An arginine projecting from a helix of chicken (Gallus gallus) angiogenin marked the binding site, which also included a valine on that helix and two proline-containing loops. The binder was a 67-residue minibinder with two helices joined by a loop. All structures and effects on binding were computed, and none was measured.

Target sequence: YGVPTYQDFLRTHVDFPKTSFPNIAAYCNVMMVRRGINVHGRCKSLNTFVHTDPRNLNTLCINQPNRALRTTQQQLPVTDCKLIRSHPTCSYTGNQFNHRVRVGCWGGLPVHLDGTFP

Starting binder sequence: QSLKETTELFRSAKNYYRNQFRATRKKNPGTKEGKKSLQQTRKEFKSNSKWFRKKIKKLERKEAAAQ

The predicted pose of the binder on its target:
């Protein structure tokens, strides 16, 4: 039942244009709940939001076999949300980078964020 | 970011802080650590709320000017 989908990838890993918050901690704390990443009392340890038009990621997977790992040539703005406390609630710190992004492909579309690199 | 989206985000932020207040009071009632944590949470909530209210007011003025 847990087959990764393009819509889940967009919901959990793409935020474009970047949603405005007063600071990066507020961004991460709220977005992890708002995007349904932190559910059932679980705190995800690390989540990356990529701030690019999803078409820039979709093109990586065109004519690629299922499970292909594809990396952008250009750097993209990203926000890494790292868990600093799971009690009393999930609390995050965040870091912004311009990083290349690696995705996993299925059915010609990105369905997994594999990592980000300088 | 639209006025509607910003208003919804402010609601989401208020919910986050309300849950943090509630959970902190339950876990550390009356302790020095609990009082300090609540004070920090209140400070963050107040600061973030001020930002959202300013942003919403600015967006309301932009929508009025664009009609």
């Amino acid at each position: 039942y847990g087959v990764p989908t393009y819509q889940d990838f967009l919901r959990t890993h793409v935020d474009f244009p970047k949603t405005s918050f007063p600071n990066i901690a507020a961004y991460c704390n709220v977005m992890m709940v708002r995007r349904g990443i932190n559910v059932h009392g679980r705190c995800k340890s690390l989540n990356t939001f990529v701030h690019t038009d999803p078409r820039n990621l979709n093109t990586l997977c065109i004519n690629q076999p299922n499970r292909a790992l594809r990396t952008t040539q250009q750097q993209l703005p990203v926000t890494d949300c790292k868990l600093i406390r799971s009690h009393p609630t999930c609390s995050y710190t965040g870091n912004q980078f311009n990083h290349r992004v690696r995705v996993g492909c299925w059915g010609g579309l990105p369905v997994h964020l594999d990592g980000t690199f300088p | 970011q639209s006025l509607k989206e910003t208003t919804e985000l402010f609601r989401s932020a208020k919910n986050y802080y309300r849950n943090q207040f509630r959970a902190t009071r339950k876990k550390n009632p009356g302790t020095k650590e609990g009082k300090k944590s609540l004070q920090q949470t209140r400070k963050e909530f107040k600061s973030n709320s001020k930002w959202f209210r300013k942003k919403i007011k600015k967006l309301e003025r932009k929508e009025a000017a664009a009609q």

In the starting model, the binder's first helix met target Arg34 through Glu8, Leu9 and Ser12, while its Tyr16 hydrogen-bonded to target Asn29, Ser91 and the Cys90 backbone. From the second helix, Asn48, Trp51 and Phe52 covered the target loop spanning Ser20 to Asn23. All substitutions were made in the binder, and each mutant was compared with the working design, the best up to that point.

K55S, in the second helix, left predicted affinity essentially unchanged. The lysine had only grazed target Ser20 and the serine made no lasting contact, so there was apparently little to lose. The starting sequence remained the working design.

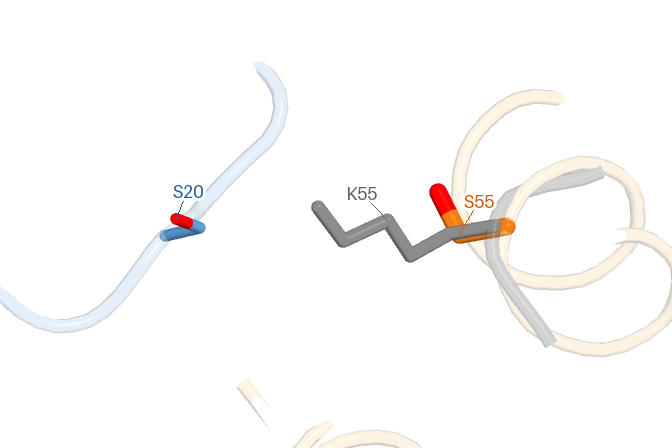
K55S is shown near target Ser20, with the old side chain in gray, the new one in orange and the target residue in blue. Here and below, any dashes link polar atoms that lie close in one sampled model; the text goes by what most predictions agree on, which may be fewer bonds.

T24A, in the first helix, came out level in the prediction and was not kept. Threonine and alanine both lay at the fringe of target Pro88. The salt bridge from binder Glu8 to target Arg34 disappeared without evident cost.

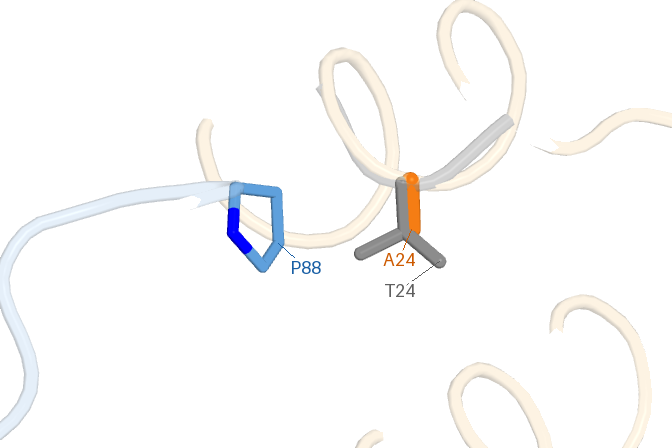
T24A is shown beside target Pro88.

With L9N, also in the first helix, predicted affinity fell sharply, and the mutant was discarded. Leucine had rested against target Thr19, Phe21 and Arg34. Asparagine kept the Phe21 contact and hydrogen-bonded to Arg34 and the Ser20 backbone, while binder Ser12 and Asn48 lost their hydrogen bonds to the target. The new bonds may not have repaid these losses and the cost of removing water from an amide.

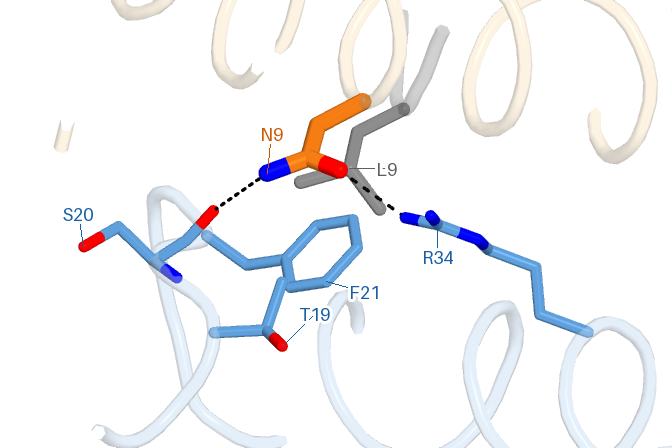
L9N is shown among target Thr19, Ser20, Phe21 and Arg34.

N28L, in the binder's connecting loop, came out slightly ahead in the prediction and entered the working design. Asparagine had made no stable contact, whereas leucine lay against target His87 and Pro88. Neighboring binder Lys27 also engaged both residues and hydrogen-bonded to the Pro88 backbone. Nonpolar cover for these rings, together with the lysine's contacts, plausibly explained the gain.

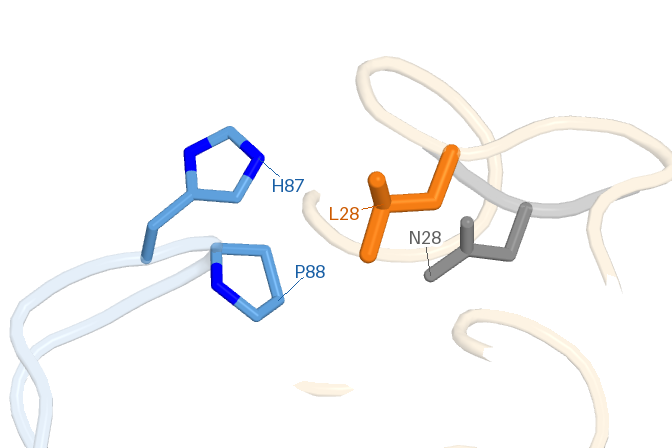
N28L is shown with target His87 and Pro88.

The first-helix combination T7K, S12D and A13L was predicted to strengthen binding, and all three were carried forward. Asp12 replaced the serine's hydrogen bond to target Arg34 with a salt bridge, and Leu13 packed against target Val30, which alanine had scarcely reached. Position 7 had no steady partner before or after. Charge pairing and fuller hydrophobic contact were both likely contributors, but their effects could not be separated.

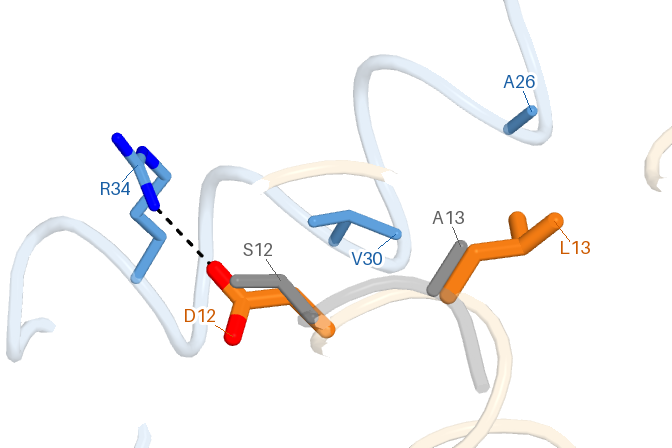
S12D and A13L are shown with target Ala26, Val30 and Arg34.

A mutant carrying L9S, N19Q and A23F in the first helix made no appreciable difference to predicted binding and was set aside. Ser9 touched target Phe21 and hydrogen-bonded to Arg34 but gave up the leucine's packing against Thr19 and Arg34. Phe23 extended the alanine's contact with target Pro88 to Thr89, which binder residue 19 only brushed in either form. A gain at position 23 may have offset a loss at position 9, or serine may simply have been better tolerated than asparagine.

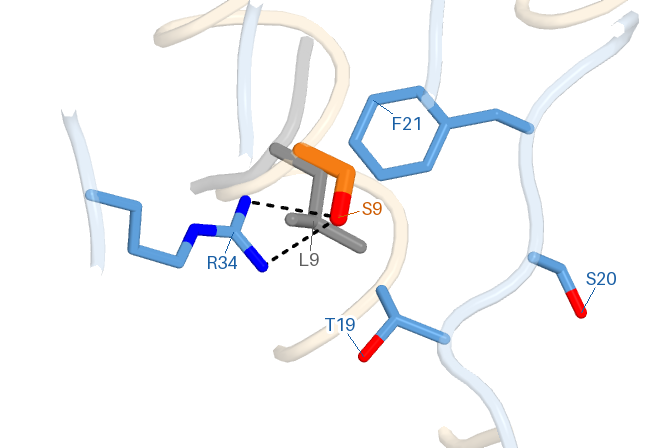
L9S is shown with target Thr19, Ser20, Phe21 and Arg34.

L9Y, A23I and T24S, along the same helix, were together disfavored by the calculation and were dropped. Tyr9 retained the leucine's partners, and Ile23 and Ser24 both met target Pro88. However, binder Lys27 no longer packed against that proline, and binder Tyr16 exchanged its hydrogen bond to target Asn29 for one to Thr89. The bulkier side chains may have shifted the helix, although no single substitution could be blamed.

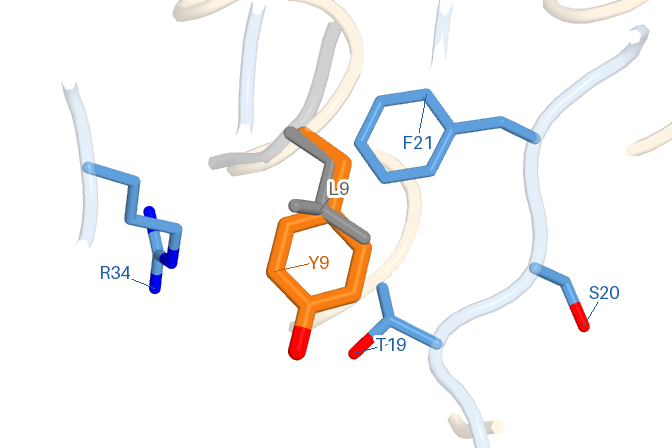
L9Y is shown facing target Thr19, Ser20, Phe21 and Arg34.

The mutant with L13F in the first helix, P29K in the loop and R42K in the second helix came out behind in the prediction and was not retained. Phenylalanine contacted target Val30 as leucine had, and positions 29 and 42 remained without steady contacts. Binder Glu8 lost its salt bridge, but that loss had been harmless with T24A, so the contacts did not explain the decline.

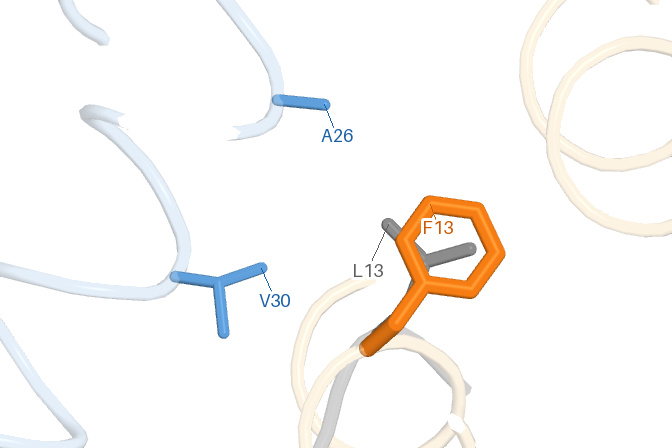
L13F is shown beside target Ala26 and Val30.

When D12E, Y16D and A23Y were combined in the first helix, predicted affinity fell, and the working design stood. Glu12 preserved the salt bridge to target Arg34, and Tyr23 reached target His87 as well as Pro88. Asp16 hydrogen-bonded to target Thr89 but lost the tyrosine's links to Asn29, Cys90 and Ser91. Removal of the long aromatic side chain was the likeliest cause, though it was not tested alone.

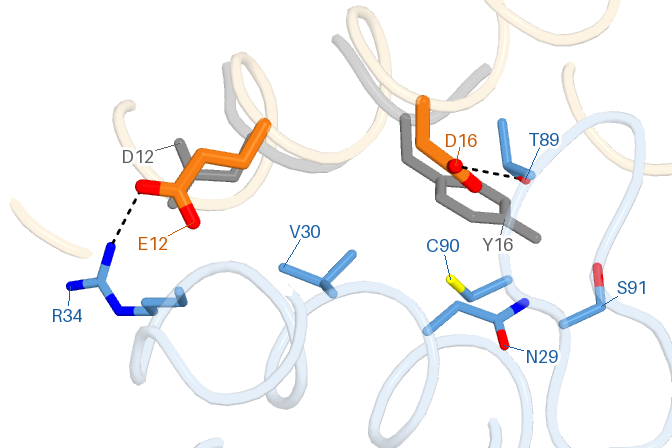
Y16D and D12E are shown with target Asn29, Val30, Arg34, Thr89, Cys90 and Ser91.

S37L, in the second helix, was slightly favored by the calculation and was adopted. Serine had lacked a steady partner, whereas leucine reached target Pro88. Binder Leu28 also regained a contact with that proline, which had lapsed when T7K, S12D and A13L were introduced. Enclosing the ring with aliphatic side chains probably supplied the small benefit.

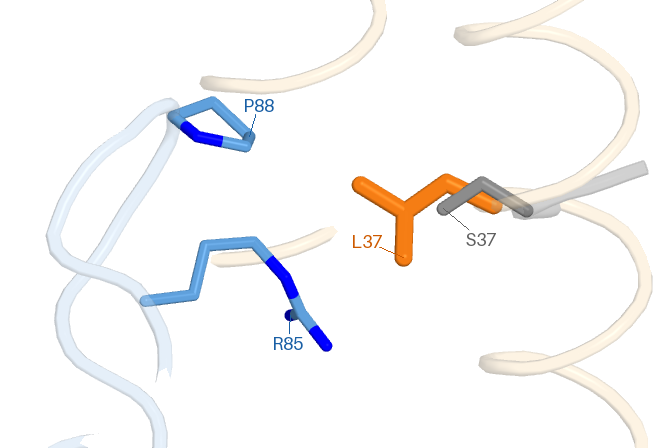
S37L is shown with target Arg85 and Pro88.

The loop substitution L28M neither raised nor lowered predicted affinity noticeably, so leucine stayed. Methionine touched target His87 in addition to Pro88, and binder Gln20 gained hydrogen bonds to target Thr89 and Ser91. Either hydrophobic side chain appeared adequate, and the added contacts brought no net advantage.

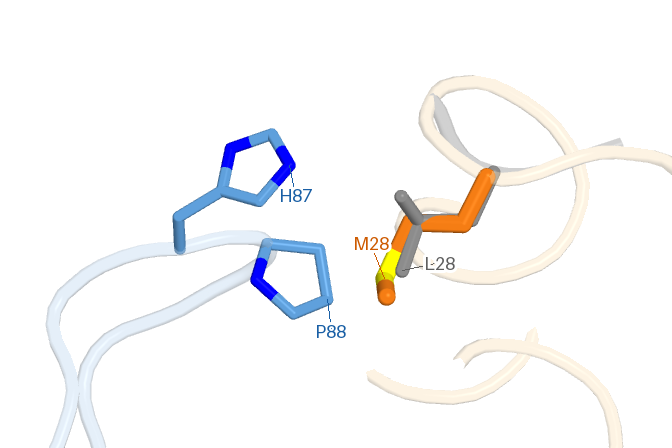
L28M is shown against target His87 and Pro88.

Q1S, at the binder's amino terminus, was neutral in the calculation and was not carried forward. Glutamine had lain against target Ser20 and hydrogen-bonded to its backbone, while serine hardly reached it. Chain ends are often mobile, which may be why this contact counted for little.

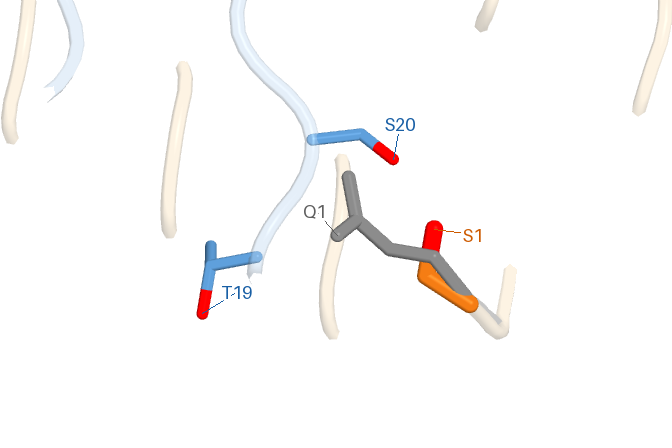
Q1S is shown near target Thr19 and Ser20.

With R11K, in the first helix, predicted binding held steady, and arginine was retained. Neither side chain made a persistent target contact, and the positive charge was conserved. Changes elsewhere, including loss of the contact between binder Ala23 and target Pro88, had no clear net effect.

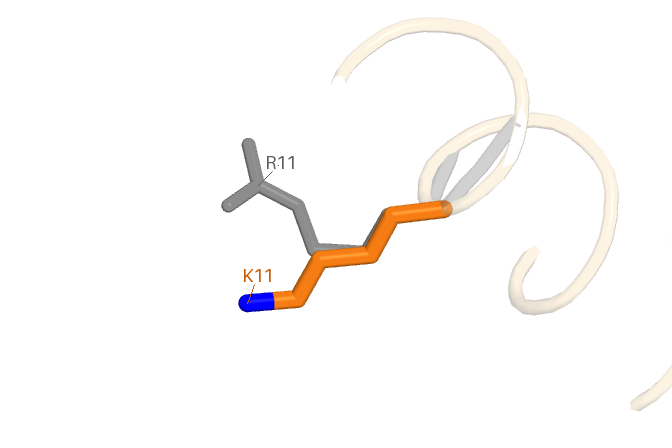
R11K is shown with no target residue close enough to be drawn.

L9V, L13F and K27E, all in the first helix, roughly matched the working design in the prediction and were not adopted. Val9 kept the contacts with target Thr19, Phe21 and Arg34, and Phe13 kept that with Val30. Glu27 still touched target Pro88 but lost the lysine's backbone hydrogen bond and His87 contact. Preserved nonpolar packing may have sufficed, and the result suggested that Phe13 was not harmful in every setting.

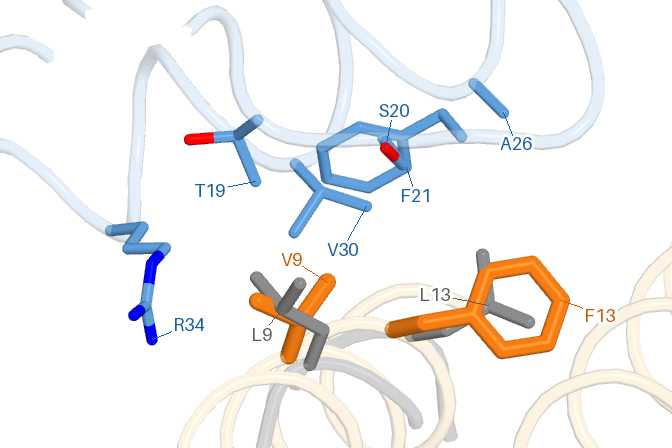
L9V and L13F are shown with target Thr19, Ser20, Phe21, Ala26, Val30 and Arg34.

The best design overall carried T7K, S12D, A13L, N28L and S37L. It came out far ahead of the starting binder in the prediction, and its interface was modelled with confidence.

Final binder sequence: QSLKETKELFRDLKNYYRNQFRATRKKLPGTKEGKKLLQQTRKEFKSNSKWFRKKIKKLERKEAAAQ

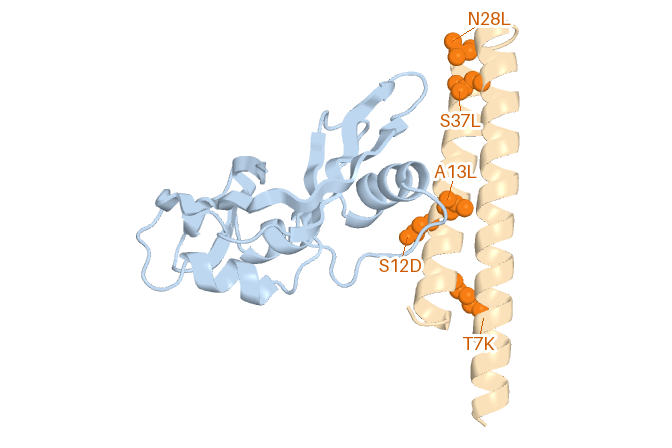
The final complex is shown with the target in pale blue, the binder in pale orange and the side chains that differ from the start as orange spheres.

Taken together, the predictions favored a binder that covered the target's nonpolar surfaces and paired its arginine with an acid. On the first helix, this meant leucine at position 9 against target Thr19, Phe21 and Arg34, plus the jointly introduced Asp12 and Leu13 facing target Arg34 and Val30. Binder Tyr16 supplied packing and hydrogen bonding between target Asn29 and Cys90. Around target Pro88, leucines at binder positions 28 and 37 each added a little, alongside binder Ala23 and Lys27, and methionine served equally at 28. Binder Asn48, Trp51 and Phe52 covered the target loop around Phe21 and Pro22 but were never varied, so their importance was inferred from contacts alone.

The clearest choice to avoid was asparagine at binder position 9, although serine and valine were tolerated there in combinations. The predictions also disfavored the mutants containing Tyr9 or Asp16, with less certain attribution, and gave mixed results for those containing Phe13. Single substitutions at binder positions 1, 11, 24 and 55 mattered little, and extra hydrogen bonds did not reliably raise predicted affinity.